# Nanobody mutations against Immunity protein 53

The target is Immunity protein 53 from Nocardioidaceae, possibly a single domain of it.

Target sequence: MLNYLDLLMEWTQDWNGVGRPGPSARAQLGDANVEKPSAWLVLEGEDAAGQLTVWDSGECELEAYRVADGAVVMLEHRDLSTAEDLWSACQALVVACGGTTG

Starting nanobody binder, numbered sequentially along the chain: QVQLQESGGGLVQAGGSLRLSCAVSGSISGVRAFGWYRQAPGKQREFVASILPFGLTIYRDSVKGRFTISRDNAKNTVYLQMNSLKPEDTAVYYCNAKSLNAEDRNALDDYWGQGTQVTVSS

This is the structural model for those sequences.
């Protein structure tokens, strides 16, 4: 069984550990004492910033906002089935926040 | 379904400070972002700052370092602390909420307050 929350924390650690140019990242586990635990990732780029929330159910929400005018530039709901689905969601948020995926 | 009421505007000398408040009521469970916008006479409304759940704040470059957006969930209030005010900050300031659309979970609806006037004299 996949643990999406741990996978998000691992992705974020790997993102920060390679010293790449691109949006800064931080992630946090939510309250473990609820029926539907979650974790979230915040990415901050020069021109856009956003967040990804994932629940242990595999539900995932992505949103990004343009810094210049506050406009929403990404708002997506995804249902994850694999670790690769989570990587794809994180990569989409990186691109939305002005980053590149290698 | 979201109602927003601004307060705290007024006249202040350049270099001064002012704190705006936005009282939030109604159905707030779907709100994804609160923000402040401003509109000076003869200009388009412009973004000032936004705050998202988990601590993400976004600022227009011209106010970054001078303005701070924050929220107090216990009081259902959003604040804009404005320091080092300049005459070019003179505008009507509007509170904004972006809430999930009930019929399209990939869409946000904007809700606006009535606005509060901020005037910065030289």
């Amino acid at each position: 069984m996949l643990n999406y929350l741990d996978l998000l924390m691992e992705w974020t650690q790997d993102w920060n550990g390679v010293g790449r140019p691109g949006p800064s990242a931080r992630a946090q586990l939510g309250d473990a004492n609820v029926e539907k635990p979650s974790a979230w990732l915040v990415l901050e780029g020069e021109d856009a910033a956003g967040q990804l929330t994932v629940w242990d159910s595999g539900e995932c929400e992505l949103e990004a906002y343009r810094v210049a005018d506050g406009a929403v530039v990404m708002l997506e709901h995804r249902d994850l089935s694999t670790a690769e689905d989570l990587w794809s969601a994180c990569q989409a948020l990186v691109v939305a926040c002005g980053g590149t995926t290698g | 379904q979201v109602q927003l009421q601004e307060s705290g505007g007024g006249l202040v000398q350049a270099g001064g400070s002012l704190r705006l408040s936005c009282a939030v009521s109604g159905s707030i469970s779907g709100v994804r972002a609160f923000g402040w916008y401003r509109q000076a006479p003869g200009k388009q409304r412009e973004f000032v700052a936004s705050i998202l759940p988990f601590g993400l704040t976004i600022y227009r470059d011209s106010v970054k370092g001078r303005f701070t957006i924050s929220r107090d969930n216990a009081k259902n209030t959003v604040y804009l602390q404005m320091n080092s005010l300049k005459p070019e900050d003179t505008a009507v300031y509007y509170c904004n909420a972006k809430s999930l659309n009930a019929e399209d979970r990939n869409a946000l609806d904007d809700y606006w307050g009535q606005g509060t006037q901020v005037t910065v004299s030289s």

Every structure and binding outcome here comes from a model, and none has been measured.

## G55H + L56H + A107S

The G55H + L56H + A107S change is predicted to hurt binding relative to the starting design, our first incumbent. In the binder's CDR2, L56 packs against target V42, E44, A49 and G50. Histidine keeps V42 and hydrogen-bonds to E44 but gives up the other two, plausibly a poor trade. Binder positions 55 and 107 contribute little contact before or after.

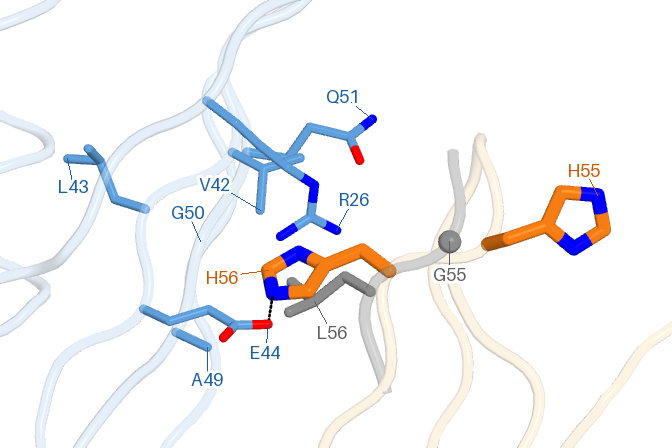
L56H and G55H near target R26, V42 and E44, with old side chains gray, new ones orange and target residues blue. In every panel, a dashed line is a polar contact in that particular model; the text goes by what most predictions agree on, which may be fewer bonds.

## L52W + L56S

Predicted binding, given L52W + L56S, drops sharply, and the model finds no reliable pose. Binder L52, also in CDR2, rests on target Y65. Tryptophan may crowd that spot, while serine is probably too short to cover the surface under binder L56.

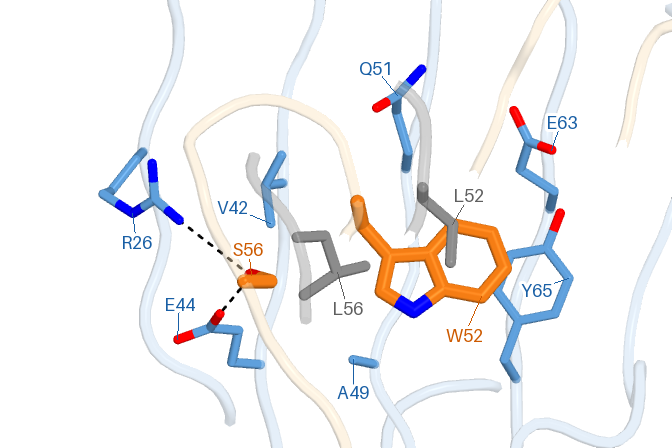
L56S and L52W beside target V42, E44 and Y65.

## F34Y + I58L

F34Y + I58L, in CDR1 and CDR2 respectively, leaves predicted binding about as it is, and the incumbent stays. Neither residue at binder position 34 touches the target consistently. Binder I58 packs on target A49, Y65 and V67, which leucine only grazes, so some loosening here seems tolerable.

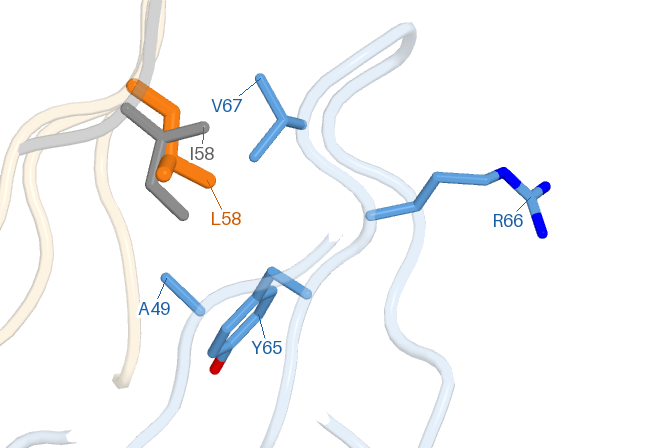
I58L near target A49, Y65 and V67.

## R32M + F54L

Summary for R32M + F54L: a large predicted setback, with no dependable placement of the binder. Its CDR1 residue R32 forms salt bridges with target E61 and E63, which uncharged methionine cannot reproduce. Leucine also removes the CDR2 ring lying against target W40 and Q51. Either loss could be responsible.

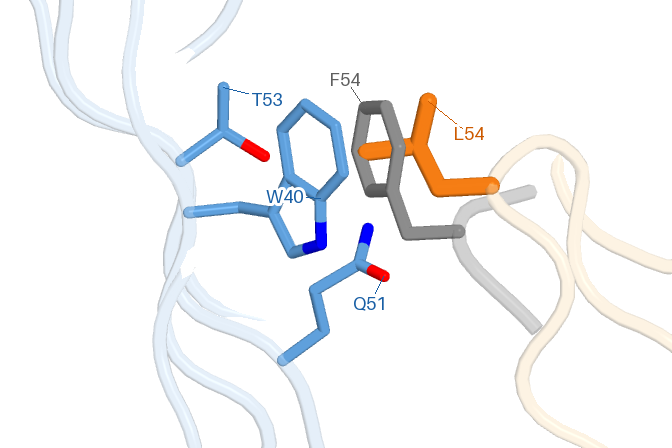
F54L beside target W40, Q51 and T53.

## L56Y + N106G + L108V

Predicted affinity following L56Y + N106G + L108V decreases greatly against the incumbent, and the pose becomes uncertain. Tyrosine may be too bulky for binder position 56. In CDR3, valine shortens the side chain reaching target V72 and L75, and glycine may loosen a loop that brushes target L75, E76 and H77.

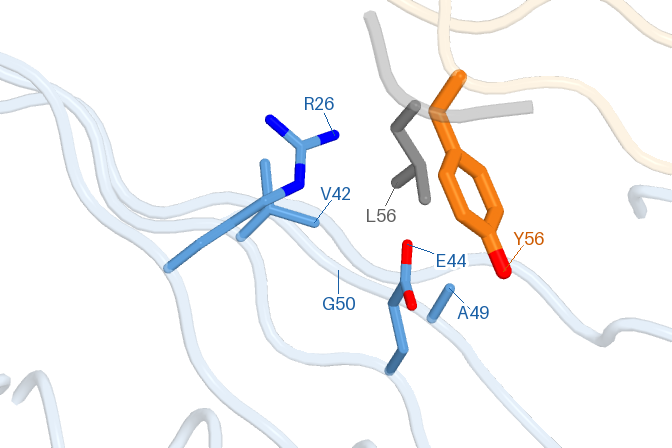
L56Y near target V42, E44, A49 and G50.

## F54W + G55R + L56G + A107F

When it comes to F54W + G55R + L56G + A107F, modelled binding gets much worse, with no credible complex. The binder loses its position 56 side chain and gains bulk at the two preceding positions, near target W40 and R26. Arginine could also repel that R26, but these effects cannot be separated.

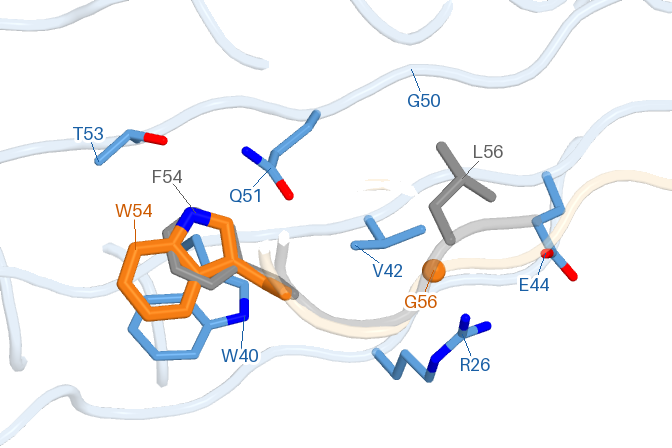
F54W and L56G among target W40, V42, E44 and Q51.

## R32Y + F54V + R105Y

The R32Y + F54V + R105Y change is predicted to hurt binding badly, leaving the pose unresolved. The binder gives up the charge paired with target E61 and E63, the ring against target W40, and the CDR3 arginine resting on target H77. Removing two positive charges probably suits this acidic surface poorly.

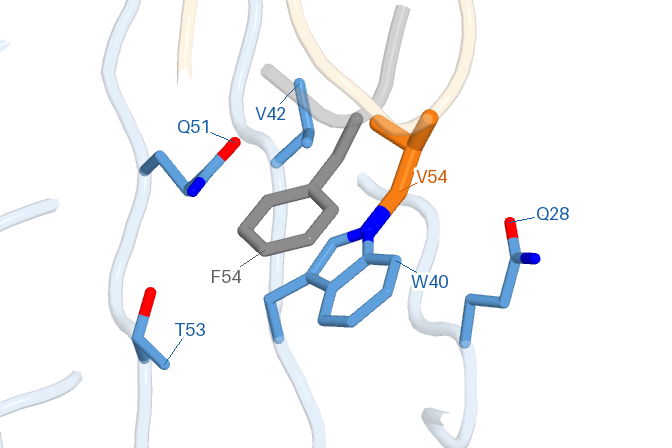
F54V near target W40, Q51 and T53.

## F54Y + L56I

Computed binding, given F54Y + L56I, stays roughly level, so the incumbent remains. Binder Y54 preserves the packing on target W40 and Q51, and its hydroxyl allows a hydrogen bond to target T53. Binder I56 touches target V42 and Q51 but leaves E44, A49 and G50. A gain and a loss may cancel.

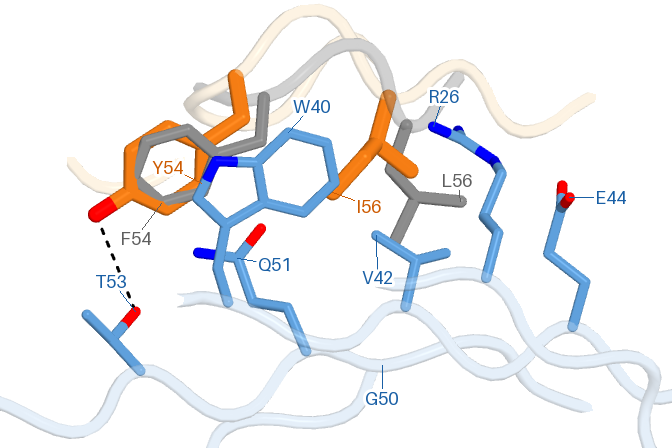
L56I and F54Y beside target W40, V42, Q51 and T53.

## I58Y + N106Y

I58Y + N106Y, in the binder's CDR2 and CDR3, strongly weakens predicted binding, and no trustworthy pose emerges. A large ring may not fit where binder I58 meets target A49, Y65 and V67. The other tyrosine replaces a light contact near target H77 and could also obstruct docking.

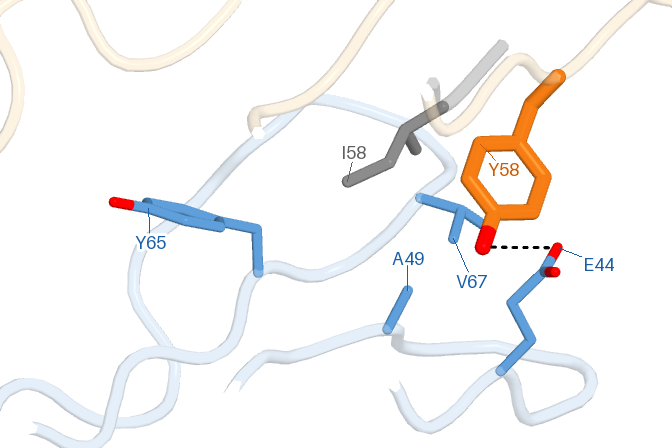
I58Y near target A49, Y65 and V67.

## I58T + Y59M + R105G

Summary for I58T + Y59M + R105G: a predicted setback. The smaller, more polar binder T58 retains only target V67, and G105 abandons target H77, merely skimming L75. Binder position 59 stays marginal. Elsewhere, binder A33 loses target Y65 while framework F47 gains target A68. Thinner packing overall is a reasonable explanation.

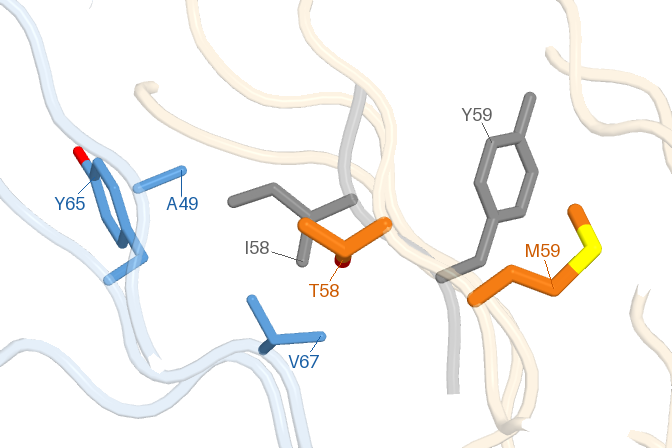
I58T and Y59M beside target A49, Y65 and V67.

## F54M + I58L

Predicted affinity following F54M + I58L is approximately maintained, and the incumbent holds. Binder M54 still packs on target W40 and Q51, while L58 keeps only target Y65. Position 54 therefore need not be aromatic: a long, flexible hydrophobic side chain can apparently cover the same surface.

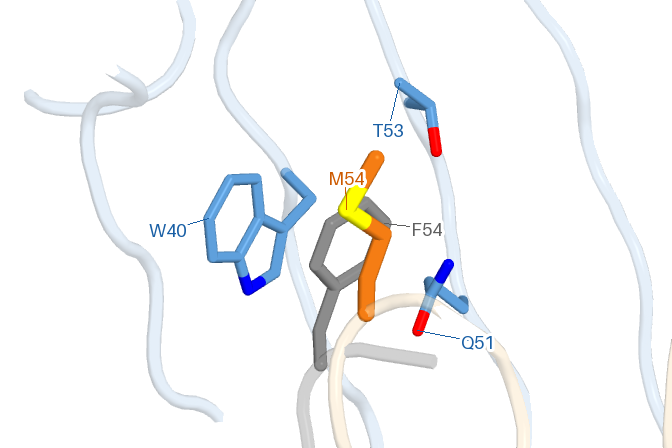
F54M against target W40 and Q51.

## R32N + L52F + F54V + L108I

With R32N + L52F + F54V + L108I, expected binding gets far worse, and the binder has no convincing pose. Asparagine cannot form salt bridges to target E61 and E63, and valine may fall short of target W40. The side chains facing target Y65 and V72 change shape too, so blame remains shared.

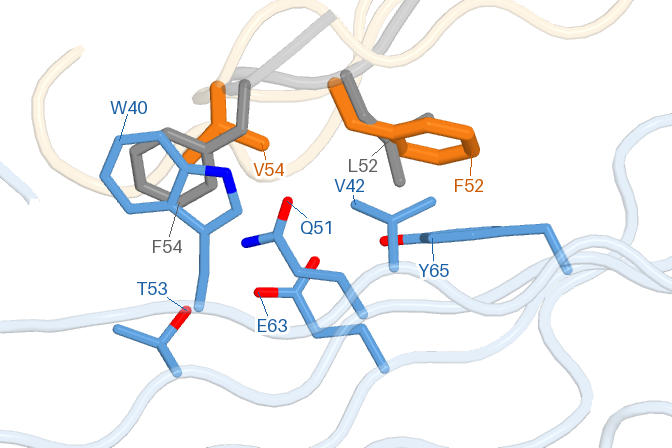
F54V and L52F near target W40, Q51 and Y65.

## F54Y + L108F

The F54Y + L108F change is predicted to help binding, and this variant becomes the incumbent. Binder Y54 again hydrogen-bonds to target T53. Binder F108 keeps target V72 and L75 and also reaches Y65, extending the hydrophobic contact. Binder R32 gains packing on target E63, and K98 on target V72. Since F54Y was neutral alongside L56I, it is tempting to credit the new phenylalanine, but neither mutation is tested alone.

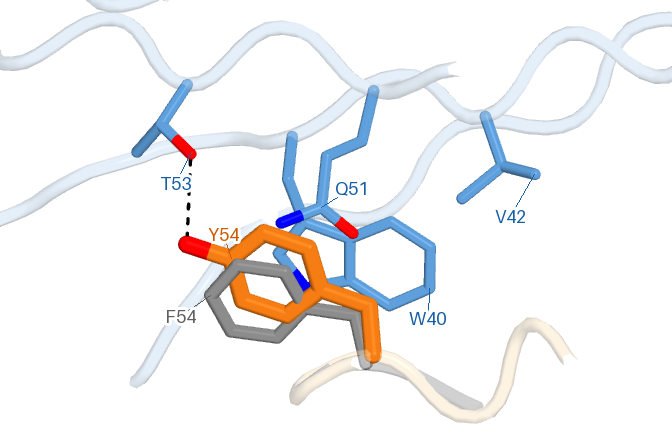
F54Y beside target W40, Q51 and T53.

## A33R + Y54V + L56F + K98S

Modelled binding, given A33R + Y54V + L56F + K98S, falls steeply, with no reliable docking. Valine removes the binder's ring at target W40 and its hydroxyl at target T53, and serine shortens the CDR3 side chain touching target V72. Arginine and phenylalanine may overfill the sites at target Y65 and V42, respectively.

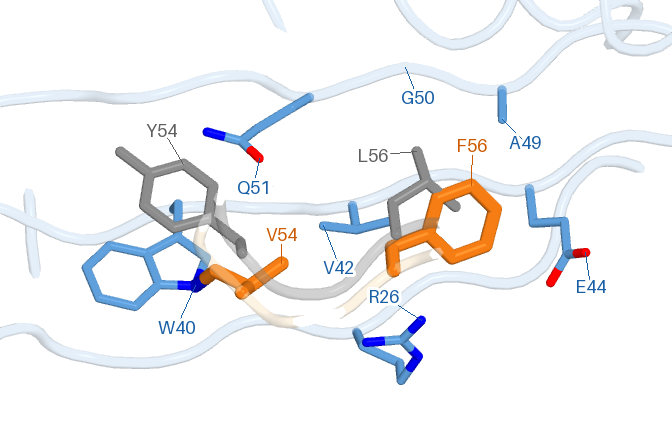
L56F and Y54V near target W40, V42, E44 and Q51.

## P53R + L56I + K98M

P53R + L56I + K98M, spanning CDR2 and CDR3, strengthens predicted binding and gives a new incumbent, carrying Y54 and F108 forward. Binder P53 hardly touches target Q51, whereas R53 and its neighbor Y54 now both make backbone hydrogen bonds with it. Replacing proline frees a backbone NH and may let the loop settle against the target strand.

Binder I56 holds target V42, E44 and A49, and M98 meets target V72 without lysine's charge. The variant gains despite I56 missing target G50 and binder I58 losing target Y65.

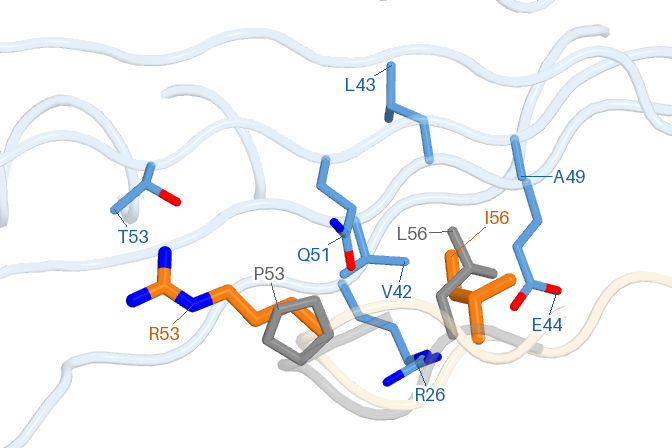
L56I and P53R beside target V42, E44, A49 and Q51.

## R53H + Y54W + I58V

Summary for R53H + Y54W + I58V: a severe predicted setback, without a well-defined pose. Histidine largely removes the binder's positive charge near target E61. Tryptophan is bulkier and lacks the hydroxyl that meets target T53, while valine offers less surface to target A49 and V67. Any of these could contribute.

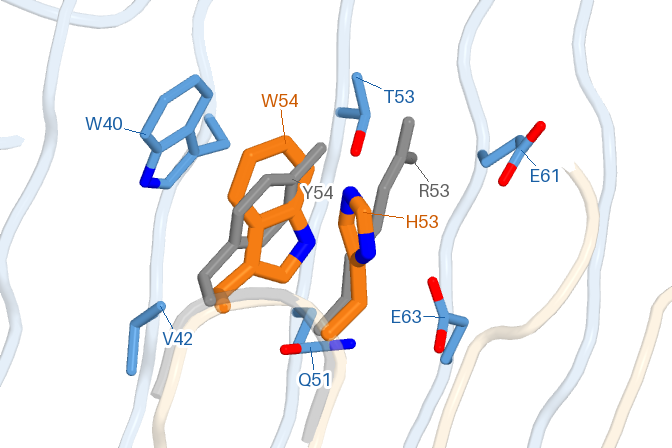
Y54W and R53H, laid onto the earlier design's pose, near target W40, Q51, T53 and E61.

## I28T + A33V + I58L + A107R

Predicted affinity following I28T + A33V + I58L + A107R increases over the incumbent, and all four mutations carry forward. Binder V33 offers a larger hydrophobic group to target Y65, and F47 picks up target A68. Binder L58 keeps target V67 but loses A49, T28 makes no lasting contact, and R107 only grazes target L75. These contacts do not clearly explain the gain, though added positive charge may suit the acidic target.

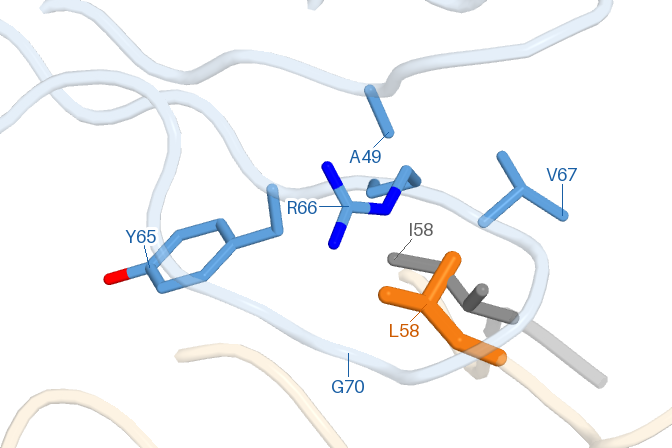
I58L near target A49, Y65 and V67.

## L52D + F108Y

As for L52D + F108Y, computed binding gets much worse, and the incumbent stays. Binder D52 trades packing on target Q51 and Y65 for a hydrogen bond to Q51. Binder Y108 keeps its packing and adds hydrogen bonds to target E63 and Y65, while binder R32 switches from packing on E63 to a salt bridge. However, binder F47 loses target A68, and Y54 loses its backbone bond to Q51.

The new polar contacts may not repay the cost of shedding water, especially with aspartate placed near the target's glutamates.

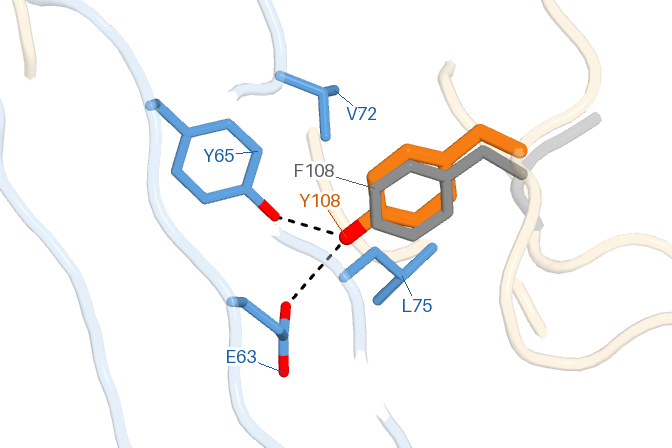
F108Y among target E63, Y65, V72 and L75.

## The best design

The overall best combines I28T + A33V + P53R + F54Y + L56I + I58L + K98M + A107R + L108F. It has a confidently modelled interface and is predicted to bind far better than the start.

Final sequence: QVQLQESGGGLVQAGGSLRLSCAVSGSTSGVRVFGWYRQAPGKQREFVASILRYGITLYRDSVKGRFTISRDNAKNTVYLQMNSLKPEDTAVYYCNAMSLNAEDRNRFDDYWGQGTQVTVSS

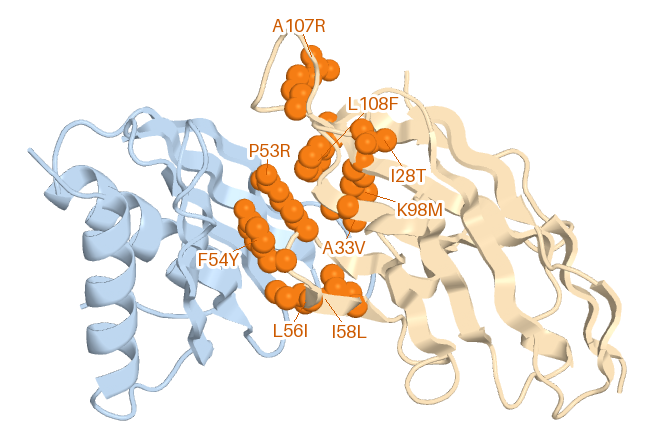
The whole final complex, with the target pale blue, the binder pale orange and side chains that differ from the start as orange spheres.

## What this target wants from a binder

The predictions favor hydrophobic coverage of the target's strands. Binder V33, L52 and F108 gather around target Y65, with M98, L100 and F108 covering target V72 and L75. Leucine or isoleucine suits binder position 56, over target V42, and position 58, by target V67. Framework F47 covers the target's A68 to G70 loop.

At binder position 54, the favored designs use tyrosine, which packs on target W40 and hydrogen-bonds to T53, although phenylalanine and methionine are tolerated. Beside it, arginine in place of proline accompanies backbone bonding to target Q51.

The models also favor positive charge opposite the target's glutamates. In the final complex, binder R32 and R53 pair with target E61, and R105 pairs with target E59 while joining binder N106 in hydrogen bonding to target H77.

The predictions discourage removing R32, putting valine, leucine or tryptophan at 54, and using aromatic or polar residues at 52, 56 or 58. These warnings rest on combined mutations, so each is tentative. Extra hydrogen bonds do not by themselves improve predicted binding, particularly when they come at the expense of packing.